Mutating an antibody Fv against an ACT domain-containing protein

The target, an ACT domain-containing protein from Erysipelotrichia: MTKDYLIIHKKVLPDYFIKVIEVNQAIKEKKYPNISEAVKAVGISRSTYYKYKDYVFLPEESTITKKAILSVDLIHRPGSLSSVLNVLKNNKISILTISQSLPVNELANVIISIDITDINISMNELIRELKVLKQVKDVKLIAFE

The starting Fv: VH: QVQLQESGPGLVKPSETLSLTCTVSGFSISNSLWHWVRQAPGKGLEWLGVIFGSGWTDYNTPFTSRLTISVDTSKNQFSLKLSSVTAADTAVYYCARMAGGYLDHWGQGTLVTVSS VL: EIVLTQSPDFQSVTPKEKVTITCRASQSLGSRLHWYQQKPDQSPKLLIKHASTLVSGIPSRFSGSGSGTDFTLTINSLEAEDAATYYCQQYYNNRLTFGQGTKLEIK

Predicted structure:
Amino acid sequence: MTKDYLIIHKKVLPDYFIKVIEVNQAIKEKKYPNISEAVKAVGISRSTYYKYKDYVFLPEESTITKKAILSVDLIHRPGSLSSVLNVLKNNKISILTISQSLPVNELANVIISIDITDINISMNELIRELKVLKQVKDVKLIAFE
Amino acid sequence: QVQLQESGPGLVKPSETLSLTCTVSGFSISNSLWHWVRQAPGKGLEWLGVIFGSGWTDYNTPFTSRLTISVDTSKNQFSLKLSSVTAADTAVYYCARMAGGYLDHWGQGTLVTVSS
Amino acid sequence: EIVLTQSPDFQSVTPKEKVTITCRASQSLGSRLHWYQQKPDQSPKLLIKHASTLVSGIPSRFSGSGSGTDFTLTINSLEAEDAATYYCQQYYNNRLTFGQGTKLEIK
Repeated sequence: MTKDYLIIHKKVLPDYFIKVIEVNQAIKEKKYPNISEAVKAVGISRSTYYKYKDYVFLPEESTITKKAILSVDLIHRPGSLSSVLNVLKNNKISILTISQSLPVNELANVIISIDITDINISMNELIRELKVLKQVKDVKLIAFE
Repeated sequence: QVQLQESGPGLVKPSETLSLTCTVSGFSISNSLWHWVRQAPGKGLEWLGVIFGSGWTDYNTPFTSRLTISVDTSKNQFSLKLSSVTAADTAVYYCARMAGGYLDHWGQGTLVTVSS
Repeated sequence: EIVLTQSPDFQSVTPKEKVTITCRASQSLGSRLHWYQQKPDQSPKLLIKHASTLVSGIPSRFSGSGSGTDFTLTINSLEAEDAATYYCQQYYNNRLTFGQGTKLEIK
């Protein structure tokens, strides 16, 4: 969940966090043959590096993939699902899986697994955008990671 | 086991429509994302498009004016039509299933030759 | 459109040696990069998903690494059966792209 991370100006961080970032950069740029030489050159211990390497990043270095599962109740009519998928596409959301129930009384439930790593709105805003669609009876966020 | 099999004519005349069908067994076509990918002789893989569940499609940009992907859920099949073909459309055509952003099952491929 | 650039285009290799193939993306993918093997006259076969996860049934001599824009496929001890073309692939905003491919031949 995005609540686990903060953006902090590096001037207020302990110097060893900056050095962890420097080691990661040096490894990415292949300046050294192994981690041991990189940490020695940058000036932190291996133990300090490993303690923090997975927690401290530059904003553009994020490799975290975020996924969510939505449950959408639709009126079973031509265009209903397309309207939902267009909203997802317009918000930089990739569809990973989609499963639709058999319709009962012109209603269908769709379970959609989505990649929200590059989403440009909040999940609450996304759910609001989906709920206002004429064909949509309800939207629930089932899970996210 | 999920299996995909392409079928259709192996020879198509220039300016006509290439038409292929992918038959899916061992899995409901309504419950996944289905792709067409092609490979010209000696060349790399080229993604053509995707169809979602019961009919929503997205096509690779060069093909948006010529490509139609459709689904027939009663036969558990999805299909490709590529209009106004030229020799440049000669390729092996693959159908594939997507899971989690990657293609985990592929058909055997079918060669379609565009020739007079 | 996300462009994937593989290197090298072609490599002639000796059995038992280590082989490294790279894939560079035009924008950050996180770990959302996948690797395929295609032997002559066969369909592509998924080897590695999500940059580093080896697919069940694939020999452990294959491994993947990288994140962001730079990704590597490694074959630690090449076998004759590994002669094939290798492709990287990404999926963003419901569109797929493939790298141009890397052909491996046995010396």

Antibody residues carry H: or L: for the heavy or light chain and are numbered sequentially along each; unprefixed residues belong to the target. All structures are computed, and every verdict on binding comes from a prediction about the interface, not a measurement.

The site centres on a target strand, Ser94 to Gln100, and a neighbouring helix. Initially H:Leu33 rests on Ile95, while L:Tyr91, L:Asn93 and L:Asn94 hydrogen-bond to the strand. H:Trp56 lies against Ser82 and Leu85 of the helix. Salt bridges join H:Asp58 to Lys89, and L:Arg32 to Asp115 and Asp118.

Design 1 combines H:Leu33Ser with H:Gly101Arg and ranks far worse than the start. No reliable pose emerges, so the cause is uncertain. Serine may leave hydrophobic Ile95 poorly covered, or arginine may not fit where glycine brushes Leu96.

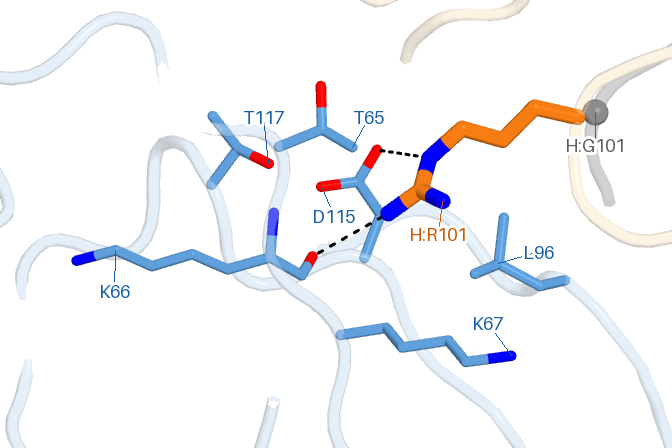
H:Gly101Arg near target Lys67, Leu96 and Asp115, with the old side chain gray, the new one orange and target residues blue. Dashes in these pictures mark polar contacts in a single prediction; the text counts only contacts that most of the models share.

Design 2, with H:Gly55Glu and L:Gly30Ser, is predicted to bind more tightly than the start and becomes the best design so far. The glutamate hydrogen-bonds to the backbone of Gly79, where glycine has no steady contact. The serine only grazes Ser62 and Thr117, and framework L:Ser67 leaves Thr63. The new bond is a plausible cause, though neither mutation is tested alone.

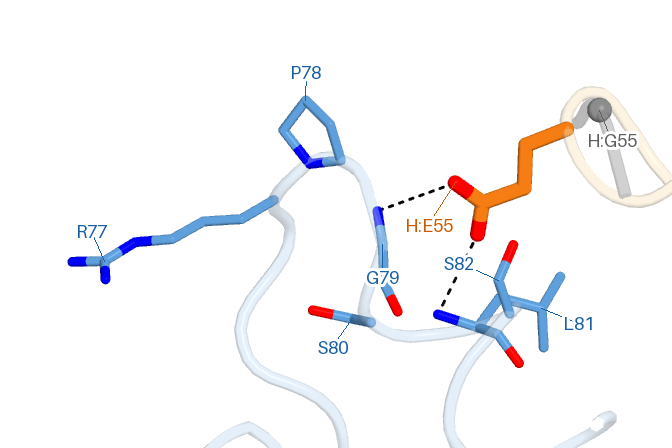
H:Gly55Glu beside target Pro78, Gly79 and Ser82.

Design 3 adds H:Ser30Asn and H:Gly100Glu and ranks better, so both join the best design so far. Glutamate replaces a faint contact with Leu96 by a salt bridge to Lys67, while asparagine, like serine, just skims Ile98 to Gln100. L:Ser67 regains Thr63, and L:Tyr91 loses Leu96. Charge pairing seems the likelier source of the gain.

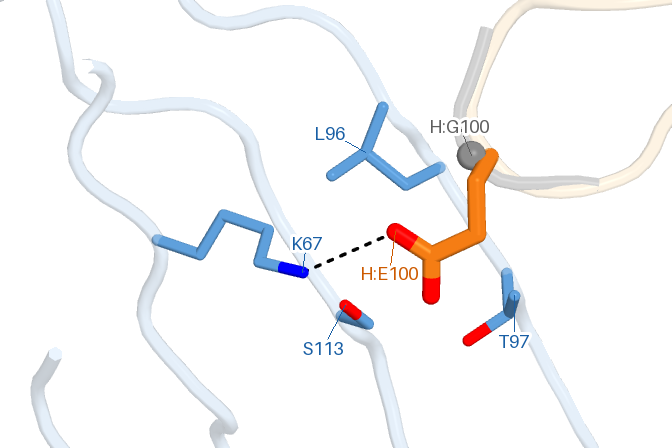
H:Gly100Glu with target Lys67, Leu96 and Thr97.

In design 4, H:Glu55Ile and L:Arg32Asp are together predicted to be very harmful and are dropped. The complex cannot be modelled with confidence. Isoleucine's side chain cannot hydrogen-bond to Gly79, and aspartate would put a negative charge where arginine pairs with Asp115 and Asp118, probably turning attraction into repulsion.

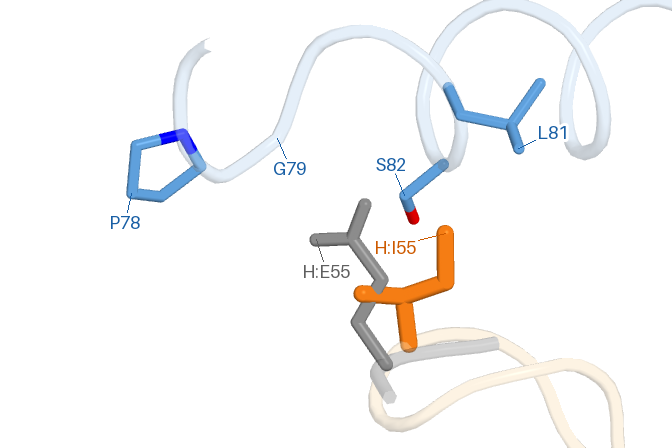
H:Glu55Ile near target Pro78, Gly79 and Leu81.

Design 5 carries H:Glu100Asn and L:Tyr92Leu and ranks level with design 3, which stays in place. The Lys67 salt bridge disappears, leucine hardly reaches Asp118, which the tyrosine leans on, and H:Trp56 loses its hydrogen bond to Asn86. L:Asn94 gains packing and a backbone hydrogen bond at Ser94. Either this compensates, or the lost contacts contribute little.

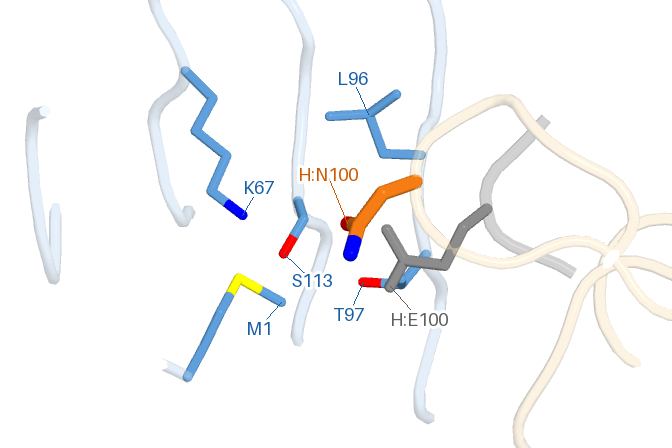
H:Glu100Asn among target Lys67, Leu96 and Thr97.

Design 6 pairs the reversion H:Asn30Ser with H:Ser32Ala; the pair is predicted to be harmless but brings no gain and is not kept. Both positions only brush the target around Ile98, before and after, which may explain their tolerance. L:Tyr91 recovers its contact with Leu96 without evident benefit.

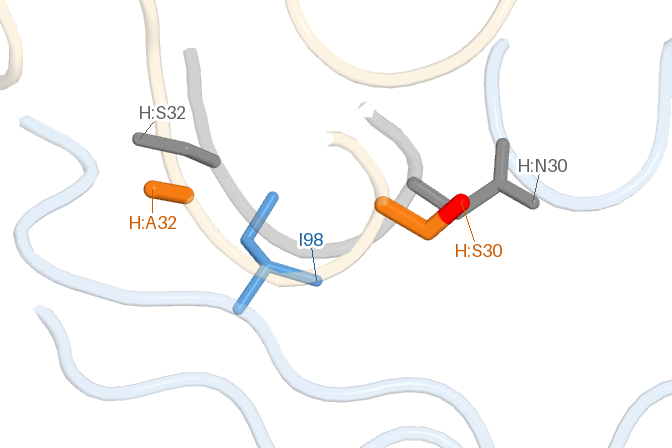
H:Asn30Ser and H:Ser32Ala next to target Ile98.

With L:Ser31Asn and L:Tyr91Lys, design 7 is predicted to bind much more weakly than design 3. Lysine keeps the hydrogen bond to the Ile95 backbone but loses the ring's packing against Ser94 and Ile95. New contacts, including a hydrogen bond from L:Asn31 to Thr65, do not rescue it. A charged side chain may be costly beside hydrophobic Ile95 and Leu96.

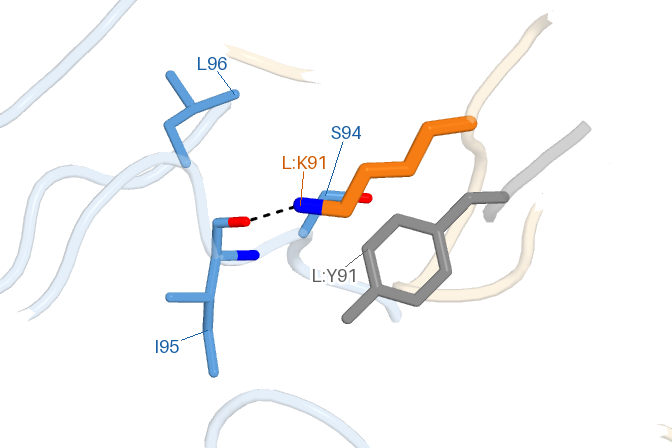
L:Tyr91Lys against target Ser94, Ile95 and Leu96.

Design 8 introduces H:Glu100Ser and L:Tyr91Leu and ranks about the same, leaving design 3 as the best design so far. Serine trades the Lys67 salt bridge for a backbone-to-backbone hydrogen bond with Leu96. Leucine gives up Ile95 but still rests on Ser94, where L:Asn94 also gains contacts. Neither the salt bridge nor the tyrosine's hydrogen bond looks indispensable, although gains may be masking losses.

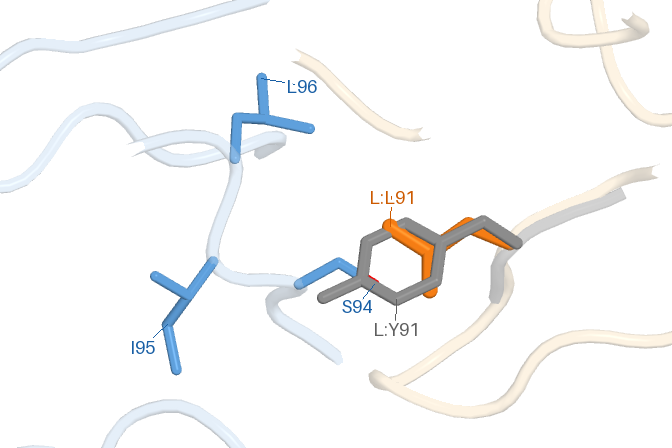
L:Tyr91Leu beside target Ser94, Ile95 and Leu96.

Design 9, bearing L:Tyr91His and L:Asn93Ser, ranks far worse and is discarded. Histidine retains neither the tyrosine's packing nor its hydrogen bond, whereas serine preserves the backbone bond to Ser94. L:Arg32 also comes away from Thr65 and Thr117. The smaller, more polar ring may loosen the light chain's fit, despite new packing by H:Glu100 and L:Asn94.

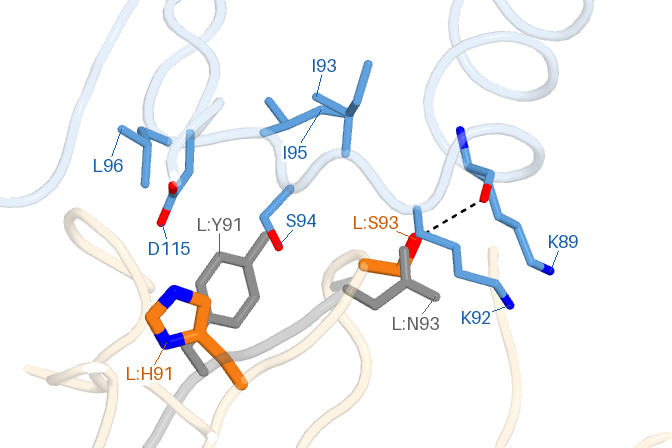
L:Tyr91His and L:Asn93Ser along target Lys92 to Leu96.

Design 10 makes H:Leu33Asp and L:Ser31Leu, and predicted binding falls far below that of design 3. There is no trustworthy pose to inspect. H:Leu33 covers Ile95 and Ile98 in design 3, so aspartate would probably bury a charge against hydrocarbon. L:Ser31 only grazes Thr63 and Thr65, but a bulkier residue there could contribute too.

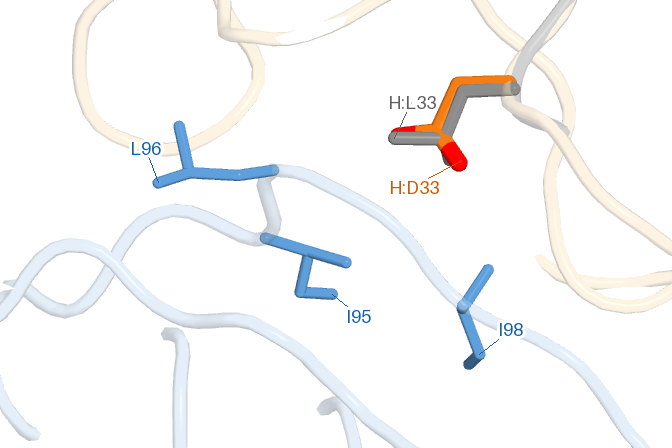
H:Leu33Asp, laid onto the earlier design's pose, with target Ile95, Leu96 and Ile98.

L:Tyr92Arg and L:Asn94Leu give design 11, which ranks worse than design 3. Arginine forms a salt bridge with Asp118, and leucine lies against Lys89, Ser94 and Ile95, with a backbone bond to Ser94. However, the asparagine's hydrogen bonds to the Ile93 and Ile95 backbone vanish, as does the packing of L:Tyr91 on Ile95. Satisfying the strand's polar backbone may matter more than the added contacts.

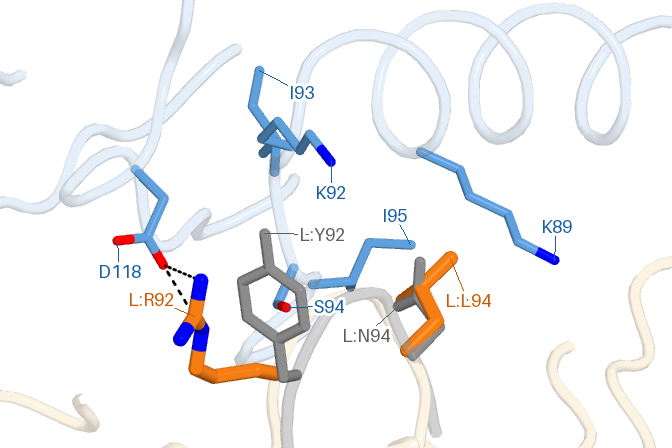
L:Tyr92Arg and L:Asn94Leu with target Ile93, Ser94, Ile95 and Asp118.

In design 12, H:Trp56Phe and L:Tyr92His are predicted to be harmless, without displacing design 3. Phenylalanine keeps Leu85 but loses Ser82, Ile95 and the hydrogen bond to Asn86. Histidine hydrogen-bonds to Asp118 instead of leaning on it, and L:Arg95 no longer sits close to the like-charged Lys89. A smaller aromatic ring appears sufficient on the helix, at least in this combination.

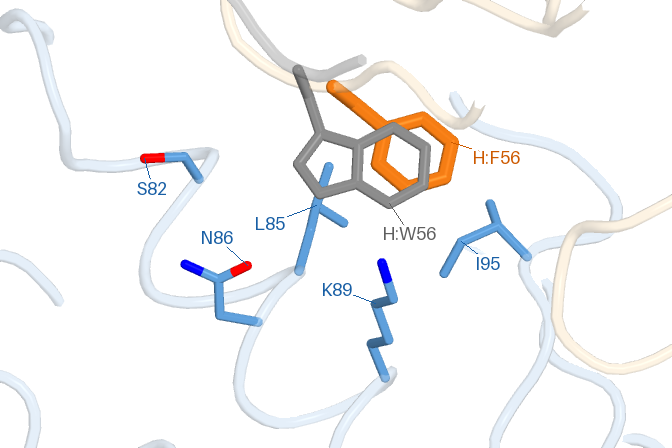
H:Trp56Phe facing target Ser82, Leu85 and Asn86.

Design 13 contains L:Tyr91Phe and L:Asn93Pro, is predicted to bind far more weakly, and is set aside. Lacking the hydroxyl, phenylalanine makes no hydrogen bond to Ile95, and it scarcely meets the strand. Proline keeps the backbone bond to Ser94 and touches Lys92. H:Trp56 loses Asn86 and, as in design 9, L:Arg32 loses Thr65 and Thr117. Since design 8 tolerates losing the tyrosine's bond, a wider disturbance from changing both loop positions is the more plausible explanation.

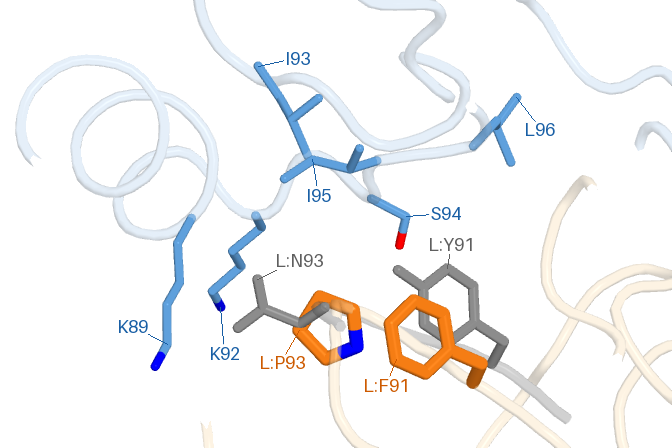
L:Tyr91Phe and L:Asn93Pro near target Lys92, Ser94 and Ile95.

Design 14, with H:Asp58Thr and L:Arg32Tyr, ranks far worse than design 3. Threonine loses the salt bridge to Lys89 and finds no steady partner. Tyrosine lies against Thr65 and Asp115 but cannot replace arginine's charge pairing with Asp115 and Asp118. The missing salt bridges probably explain the fall, though their shares cannot be separated.

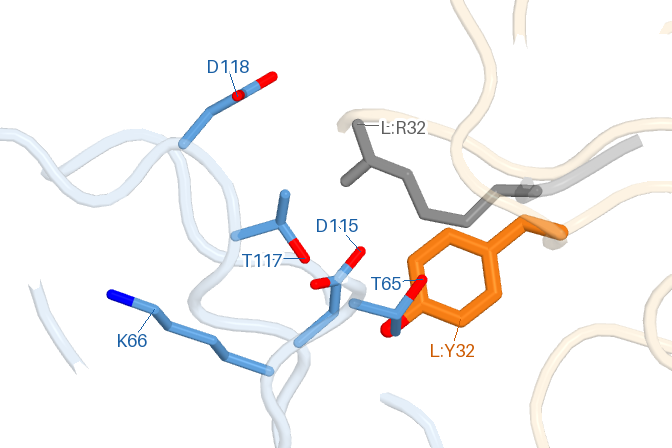
L:Arg32Tyr among target Thr65, Asp115, Thr117 and Asp118.

Design 15 brings H:Ser32Ala and H:Phe52Leu, which together are predicted to be helpful and are kept. Leucine retains phenylalanine's contacts with Leu81 and Ile98 and adds Leu85, while alanine, like serine, only brushes Ile98. H:Asn30 and H:Asn31 now hydrogen-bond to Gln100, the latter leaving Ser99, and L:Tyr91 regains Leu96. The branched side chain may fit this hydrophobic patch better than a flat ring. The unchanged ranking of design 6, which also has the alanine, supports that reading without proving it.

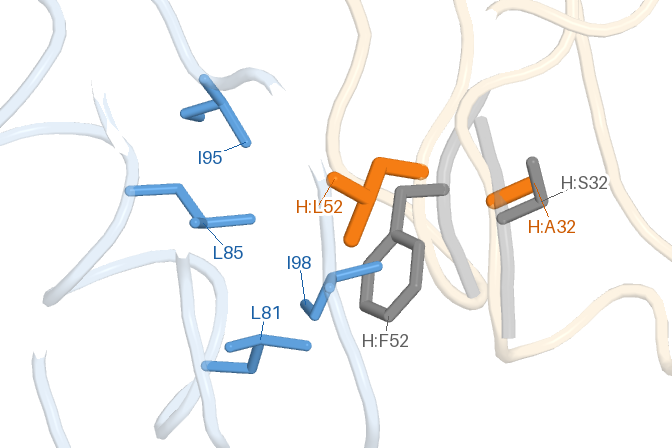
H:Phe52Leu and H:Ser32Ala with target Leu81, Leu85, Ile95 and Ile98.

Design 15 is the best overall, with a confidently modelled interface and far tighter predicted binding than the start. It carries H:Ser30Asn, H:Ser32Ala, H:Phe52Leu, H:Gly55Glu, H:Gly100Glu and L:Gly30Ser.

Its sequence: VH: QVQLQESGPGLVKPSETLSLTCTVSGFSINNALWHWVRQAPGKGLEWLGVILGSEWTDYNTPFTSRLTISVDTSKNQFSLKLSSVTAADTAVYYCARMAEGYLDHWGQGTLVTVSS VL: EIVLTQSPDFQSVTPKEKVTITCRASQSLSSRLHWYQQKPDQSPKLLIKHASTLVSGIPSRFSGSGSGTDFTLTINSLEAEDAATYYCQQYYNNRLTFGQGTKLEIK

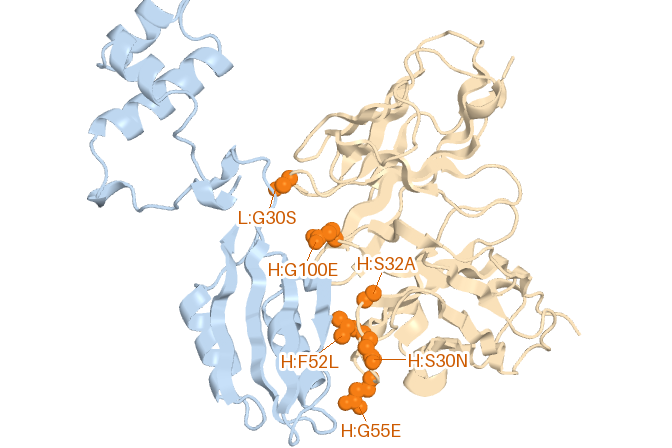
The whole final complex, with the target pale blue, the binder pale orange and side chains that differ from the start as orange spheres.

Against this target, the predictions favor a hydrophobic centre: leucines at H:33 and H:52 and an aromatic ring at H:56, covering Leu81, Leu85, Ile95 and Ile98. Around it they favor complementary charges, with L:Arg32 facing Asp115 and Asp118 and H:Asp58 facing Lys89, plus H:Glu55 reaching the Gly79 backbone. Along the strand they favor asparagines at L:93 and L:94, and a residue at L:91 that stays packed against Ser94, either tyrosine or, in one combination, leucine. Glutamate at H:100 suits Lys67 but appears replaceable, and H:30, H:32 and L:92 also allow some variation.

The predictions argue against small polar or acidic residues at H:33, removing the positive charge at L:32, lysine at L:91, changing L:91 and L:93 together, and trading the hydrogen bonds of L:Asn94 for hydrophobic bulk. Because the mutations come in pairs, each preference for a single position remains an inference.